Nanobody design against a bacterial plasmid stabilization protein

The site on this bacterial plasmid stabilization protein posed a mixed chemical problem. Its helices and strands presented aromatic and aliphatic side chains among arginines, lysines and a glutamate, so a binder had to meet greasy and charged surface at close quarters.

Target sequence: MKIVFLESSAPDVAWFRFYYQSVFPDGARRAGLQFKALQTTLAANPYAGHPSDTGRDVRELFIPRTPFTLIYRVTPQQIEVLRLWDTRRGDTF

Starting nanobody: QVQLVESGGGSVQAGGSLRLSCAASGRTLRFYDMAWFRQAPGKERENVAVINWDGGRTYYAESVKGRFTISRDNAKNTVYLQMNSLKPEDTAVYYCAADFIGLYITTDESDYDYWGQGTQVTVSS

This is the structural model for those sequences.
């Protein structure tokens, strides 16, 4: 199933990149591999994440060994990523 | 899925210039770090240049530094390689490659998820 990052995630993606480019570059290669593997898993298993308390039909899938979680929903056509959430910043979405 | 199509390759005399283009479709390039690679006959594929998602950081292989310029135009969904002062050793197939939500500037081809079919550049003496 196709994965689409919605405009709502664009600031999160910018933070994700900045974090691994400038704050924790030593973790960047491993985080990149985990993120690609997670996308492969999610495309094959759209309901792999768990239900989110933040809304109906919203699911969460943690990126292993990172502080980041995909906040997404499944539509008939595609998986839509709403947020790429840094869990250390608290609940702000 | 992003699809990448290179163009602008061809034959040119040593000392000449070419401009390669890499047009993307299916997805906007704003989420991608982009790179050019090349493969000469009988050699391993090698990185030529890298440009990050917003164009703020670039990398060039030593063999092309000062002669080649990578650039991007996200509005046109296109990446360019301006090649000046071409030499016979620049003869190769040139590939455009993309790293979706790349987390660091990388010259390792295994970090690039999407590849064009390549365009031939031939520089004759």
């Amino acid at each position: 199933m196709k994965i689409v990052f919605l405009e709502s995630s664009a600031p999160d993606v910018a933070w994700f990149r900045f974090y691994y480019q400038s704050v924790f570059p030593d973790g960047a290669r491993r985080a990149g591999l985990q993120f690609k593997a997670l996308q492969t898993t999610l495309a094959a298993n759209p309901y792999a994440g768990h239900p989110s308390d933040t809304g109906r039909d919203v699911r969460e899938l943690f990126i292993p060994r990172t502080p980041f979680t995909l906040i997404y929903r499944v539509t008939p056509q595609q998986i839509e990523v709403l947020r790429l959430w840094d869990t250390r910043r608290g609940d702000t979405f | 899925q992003v699809q990448l199509v290179e163009s602008g390759g061809g034959s040119v005399q040593a000392g000449g210039s070419l401009r390669l283009s890499c047009a993307a479709s299916g997805r906007t390039l704003r989420f991608y770090d982009m790179a050019w690679f090349r493969q000469a006959p009988g050699k391993e594929r090698e990185n030529v240049a890298v440009i990050n998602w917003d164009g703020g950081r670039t990398y060039y292989a030593e063999s092309v530094k000062g002669r080649f310029t990578i650039s991007r135009d996200n509005a046109k969904n296109t990446v360019y390689l301006q090649m000046n002062s071409l030499k016979p050793e620049d003869t190769a197939v040139y590939y455009c490659a993309a790293d979706f939500i790349g987390l660091y500037i990388t010259t390792d081809e295994s970090d690039y998820d999407y590849w064009g079919q390549g365009t031939q550049v031939t520089v004759s003496s």

All structures and outcomes here were computed, and none was measured in an experiment. Each trial was compared with the parent, the best design up to that point. Residues are numbered sequentially along each chain, not by an antibody scheme.

1. The first edit changed binder leucine 103 to methionine, in CDR3. Leu103 lay against target Phe16, Arg17, Tyr20 and Ala31. The edit was predicted to impair binding severely and was not kept. No reliable complex emerged. Since methionine is also hydrophobic, this helical patch may have needed the particular shape of leucine, which a longer, more flexible chain could not supply.

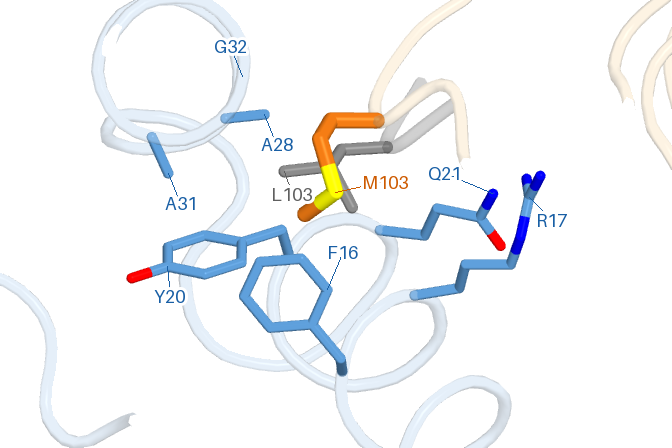
Binder leucine 103 to methionine, with the old side chain in gray, the new one in orange, and target residues including Phe16, Arg17, Tyr20 and Ala31 in blue. Throughout, dashed lines are the polar contacts of just the one model drawn; only those that persist from model to model count as bonds in the text.

2. In CDR1, the edit was phenylalanine 31 to tyrosine. Phe31 touched target Phe5 and Val13 and made a backbone hydrogen bond with target Arg17. Predicted binding was essentially unchanged, and the parent stayed. Tyr31 kept the Val13 contact and the hydrogen bond but no longer rested on Phe5, suggesting that the added hydroxyl was tolerated without being useful.

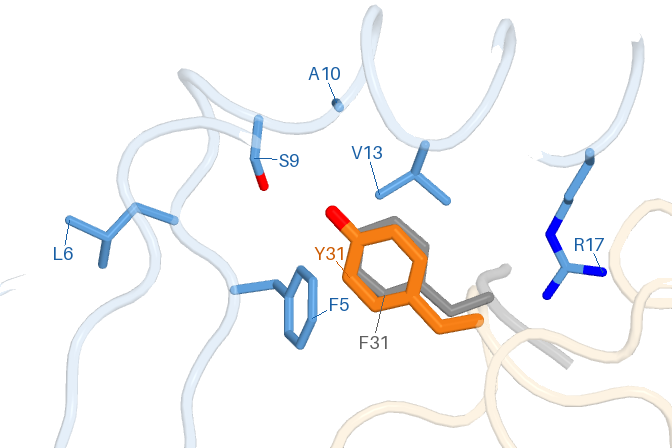
Binder phenylalanine 31 to tyrosine, beside target Phe5, Val13 and Arg17.

3. This trial combined phenylalanine 31 to tyrosine with two CDR3 edits, glycine 102 to glutamate and tyrosine 104 to arginine. On the target, Phe5, Val13 and Arg17 met binder Phe31, Arg17 and Gln21 grazed binder Gly102, and Ala28 and Arg29 supported binder Tyr104. The result was a far poorer predicted binder and was dropped. It could not be placed with confidence. Because Tyr31 alone was neutral, the CDR3 edits were the likelier cause: glutamate may have crowded the loop, and arginine may have been repelled by target Arg29.

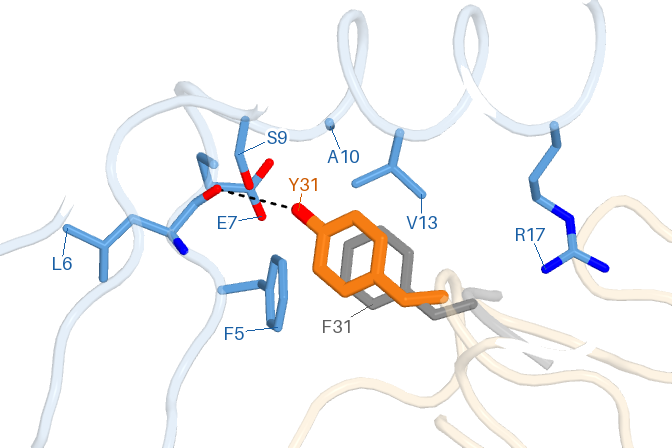
Binder phenylalanine 31 to tyrosine, one of this trial's edits, near target Phe5, Ala10, Val13 and Arg17.

4. The next edit was aspartate 33 to threonine, in CDR1, where Asp33 only brushed target Arg17. It was predicted to impair binding, so Asp33 stayed. The binding geometry became uncertain. Charges attract without tight packing, and the aspartate may have helped to offset the positive charge of Arg17.

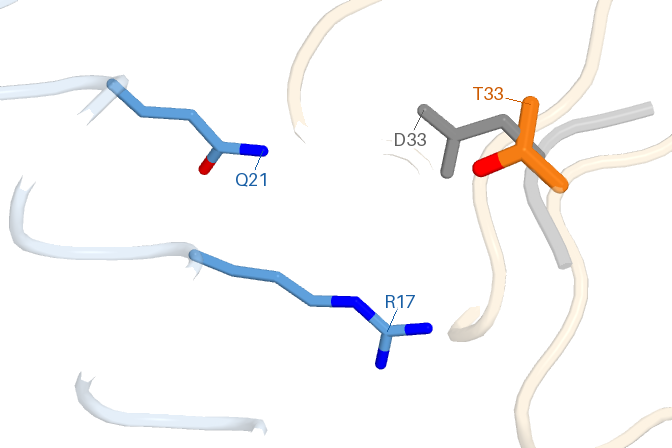
Binder aspartate 33 to threonine, near target Arg17 and Gln21.

5. Glycine 102 to aspartate was tried alone. This CDR3 glycine made only glancing contact with target Arg17 and Gln21. The variant was a much poorer predicted binder and was set aside. It had no dependable bound structure. Both designs with an acid here fared badly despite the nearby arginine, so the loop perhaps needed glycine's small size or backbone freedom.

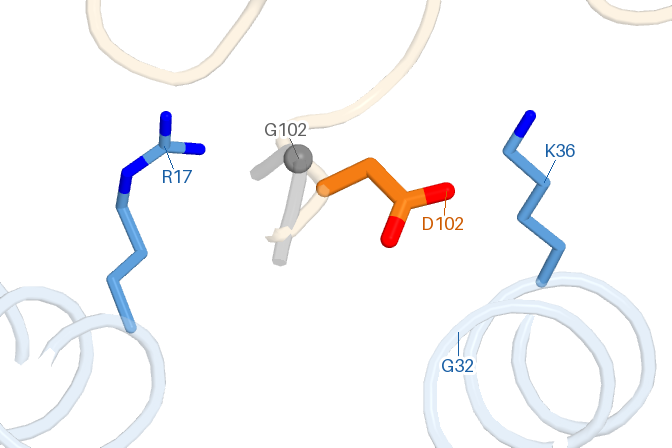
Binder glycine 102 to aspartate, with target Arg17, Gly32 and Lys36.

6. Three edits came together: threonine 28 to serine and arginine 30 to phenylalanine in CDR1, and phenylalanine 100 to leucine in CDR3. Thr28 had no lasting contact, Arg30 formed a salt bridge with target Glu7, and Phe100 lay on target Phe5 and Gln39. The set was predicted to improve binding and became the parent. Ser28 remained free, Leu100 kept the Phe5 contact, and Phe30 covered target Ala10 and Val13, with a backbone hydrogen bond to target Arg17. Elsewhere, binder Arg57 reached target Gln21, while binder Asp111 lost its salt bridge with target Arg29. Burying nonpolar helix surface may have outweighed the lost salt bridges, but no single edit could be credited.

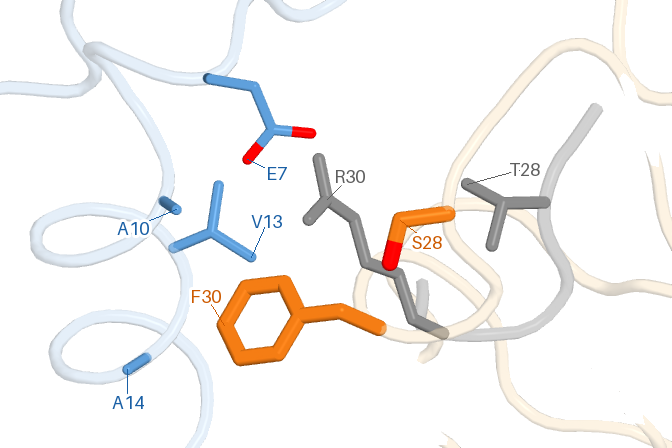
Binder arginine 30 to phenylalanine and threonine 28 to serine, with target Glu7, Ala10, Val13 and Ala14.

7. The edit was phenylalanine 31 to isoleucine. In this parent, the CDR1 ring sat against target Phe5, Ala10 and Val13, and its backbone hydrogen bond with target Arg17 persisted. A far poorer predicted binder resulted, and Phe31 was retained. The new contacts could not be trusted. Given that tyrosine had been tolerated, this surface probably favored a flat aromatic ring over a shorter, branched chain.

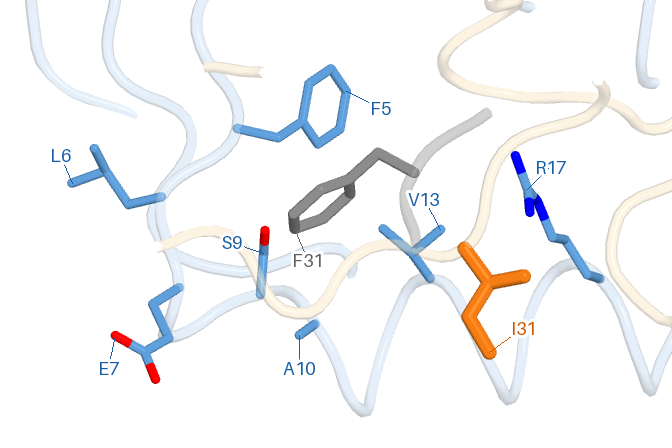
Binder phenylalanine 31 to isoleucine, among target Phe5, Ala10, Val13 and Arg17.

8. In CDR3, the edit was leucine 103 to threonine. Leu103 nestled among target Phe16, Arg17, Tyr20, Ala31 and Gly32. The edit was predicted to impair binding greatly and was discarded. No convincing arrangement of the two chains was found. Threonine is shorter and partly polar, and it likely left this largely hydrophobic pocket underfilled.

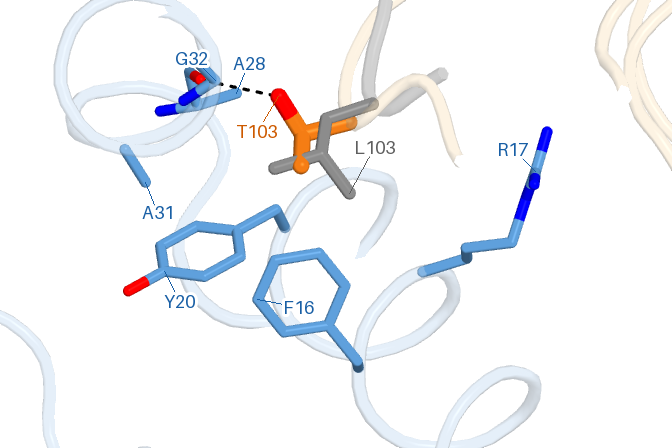
Binder leucine 103 to threonine, with target Phe16, Arg17, Tyr20, Ala31 and Gly32.

9. At the end of CDR3, the trial changed tyrosine 114 to valine. Tyr114 had no consistent contact with the target. Predicted binding stayed about level, and the edit was not adopted. Val114 also found no regular partner, which suggested that the ring contributed little in this parent.

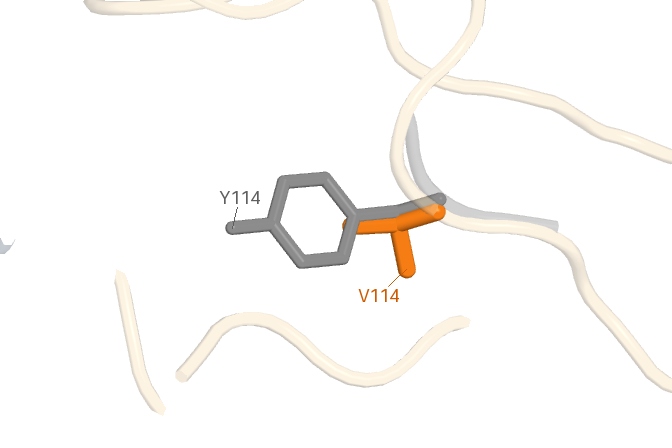
Binder tyrosine 114 to valine, with no target residue near enough to be drawn.

10. The edit was tyrosine 32 to glutamate, at a CDR1 position that lightly touched target Arg17. This made a much poorer predicted binder, and the parent stood. The complex was too uncertain to read, and the faint original contact did not explain so large an effect. The ring may have supported the binder's own loops, or a new acid beside binder Asp33 may have been unfavorable.

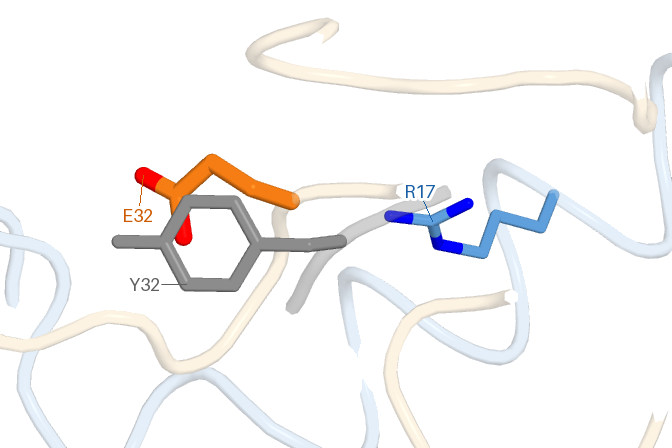
Binder tyrosine 32 to glutamate, beside target Arg17.

11. Earlier in CDR1, the edit was arginine 27 to leucine. Arg27 leaned on target Val4 and hydrogen bonded to the backbone of target Phe5. The edit was predicted to improve binding and was carried forward. Leu27 itself had no persistent contact. Binder Phe31 gained target Leu6 and binder Leu100 gained target Phe35 and Gln39, while binder Trp53 and Arg57 left target Ala14 and Gln21, respectively. The benefit thus appeared indirect, perhaps because releasing the arginine let the loops settle onto nonpolar surface.

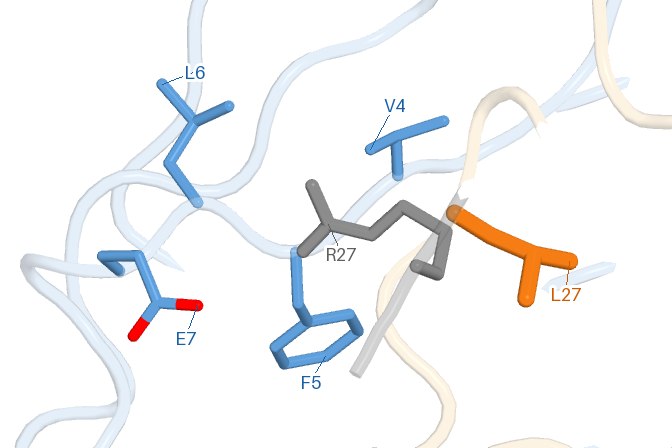
Binder arginine 27 to leucine, near target Val4, Phe5, Leu6 and Glu7.

12. Leucine 103 to threonine was tried again, now in the parent carrying Leu27. Here Leu103 touched target Phe16, Arg17, Tyr20 and Ala31. The variant was a poorer predicted binder and was not kept. This time the contacts could be read: Thr103 touched target Phe16 and Ala28 and hydrogen bonded to the Ala28 backbone. It no longer reached Arg17, Tyr20 or Ala31, and binder Ile101 lost its backbone hydrogen bond with target Arg17. The new polar bond apparently did not repay the lost packing.

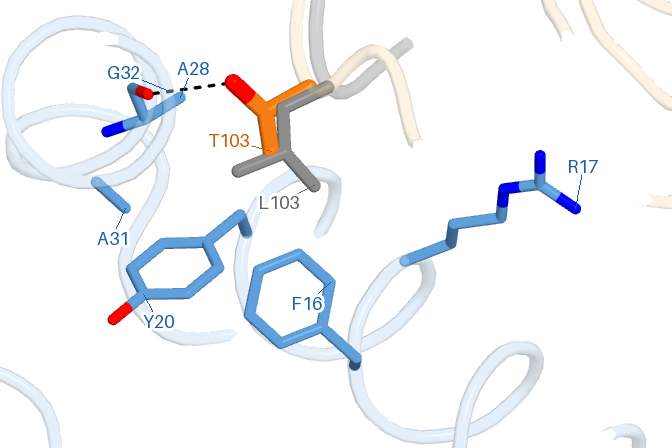
Binder leucine 103 to threonine, with target Phe16, Tyr20, Ala28 and Ala31.

13. The edit was tyrosine 114 to arginine. By this stage, the CDR3 tyrosine lay along target Lys2 and hydrogen bonded to the backbone of target Ile3. The variant was a better predicted binder and became the parent. Arg114 kept both interactions, and binder Asp113 added a backbone hydrogen bond with Lys2. Target Arg17 lost its backbone hydrogen bonds with binder Phe31 and Ile101 and its contact with binder Leu103. A closer fit along the target's first strand may have outweighed those losses. Arginine has the reach and hydrogen bond donors that valine lacks, although valine was tried before this position engaged the target.

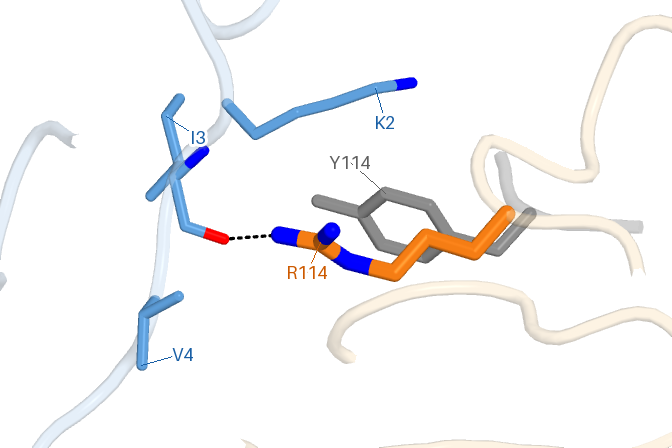
Binder tyrosine 114 to arginine, alongside target Lys2, Ile3 and Val4.

14. Within CDR3, the trial changed isoleucine 101 to tyrosine. Ile101 was surrounded by target Phe5, Val13, Phe16 and Phe35. The edit was predicted to impair binding sharply, and Ile101 stayed. The nanobody had no well-defined position on the target. A large ring with a polar tip was probably too much for a hydrophobic pocket that isoleucine already filled.

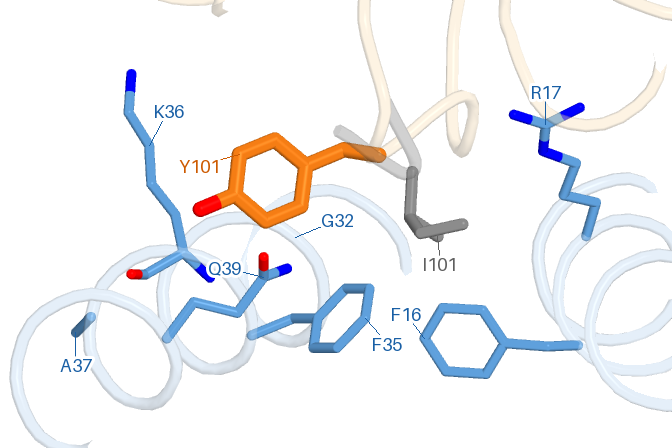
Binder isoleucine 101 to tyrosine, with target Phe16, Gly32, Phe35 and Lys36.

15. The edit was leucine 100 to glutamate, also in CDR3. Leu100 contacted target Ile3, Phe5, Phe35 and Gln39. This gave a poorer predicted binder, which was dropped. Glu100 still touched Ile3 and Phe5 and hydrogen bonded to Gln39, but it lost Phe35. Binder Phe31 and Leu103 regained their interactions with target Arg17, and binder Asp113 formed a salt bridge with target Lys36. The cost of stripping water from a carboxylate on a nonpolar patch likely exceeded those gains.

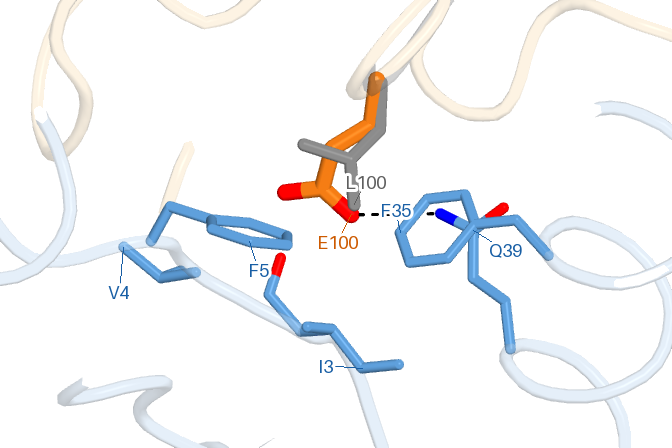
Binder leucine 100 to glutamate, against target Ile3, Phe5, Phe35 and Gln39.

16. This trial joined two CDR1 reversions, leucine 27 to arginine and phenylalanine 30 to arginine, with leucine 103 to threonine. Leu27 had no stable partner, Phe30 engaged target Ala10, Val13 and Arg17, and Leu103 rested on target Phe16, Tyr20 and Ala31. Together the edits were predicted to impair binding heavily, and none was kept. No credible complex was obtained. Thr103 had been unfavorable alone and the reversions undid adopted edits, so each may have contributed, in unknown proportions.

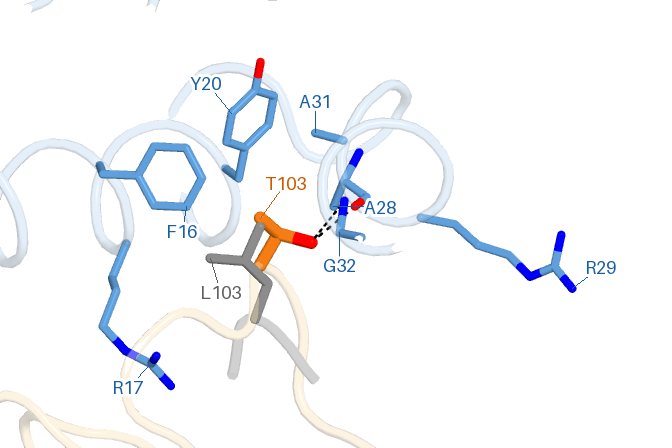
Binder leucine 103 to threonine, one of this trial's edits, near target Phe16, Tyr20, Ala28 and Ala31.

The best design was the parent from trial 13, a far better predicted binder than the start. It carried arginine 27 to leucine, threonine 28 to serine, arginine 30 to phenylalanine, phenylalanine 100 to leucine and tyrosine 114 to arginine.

Final nanobody: QVQLVESGGGSVQAGGSLRLSCAASGLSLFFYDMAWFRQAPGKERENVAVINWDGGRTYYAESVKGRFTISRDNAKNTVYLQMNSLKPEDTAVYYCAADLIGLYITTDESDYDRWGQGTQVTVSS

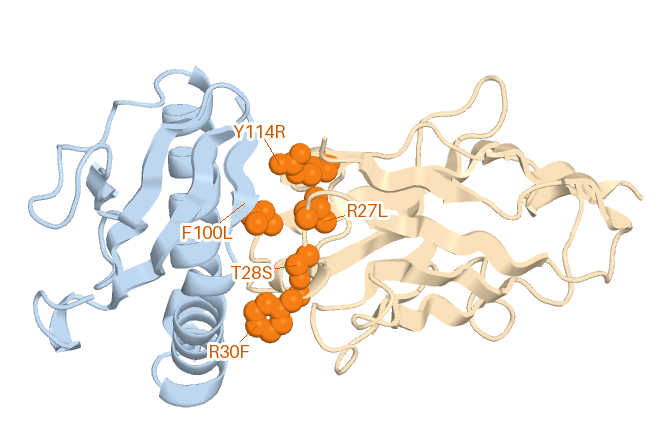
The whole final complex, with the target in pale blue, the binder in pale orange and the side chains that differ from the start as orange spheres.

The predictions favored a closely fitted hydrophobic center built from CDR3. Binder Leu100 lay over target Ile3, Phe5 and Phe35, binder Ile101 sat among target Phe5, Val13, Phe16 and Phe35, and binder Leu103 met target Phe16, Tyr20 and Ala31. In CDR1, they favored an aromatic ring at 31 and leucine over arginine at 27. Binder Phe30 extended the nonpolar cover over target Ala10 and Val13, although its effect was never isolated.

Around that center, binder Trp53 rested on target Arg17 and binder Tyr104 on target Arg29 and Gly32. Binder Asp99 and Asp111 engaged target Lys36, while binder Asp113 and Arg114 hydrogen bonded to the target's first strand. Of these residues, only Arg114 was supported by an edit made alone.

On the binder, the predictions argued against replacing Leu103 with methionine or threonine, enlarging Ile101 to tyrosine, or giving up the ring at 31 or the aspartate at 33. They also disfavored new acids at 32, 100 and 102, despite the basic residues at this site.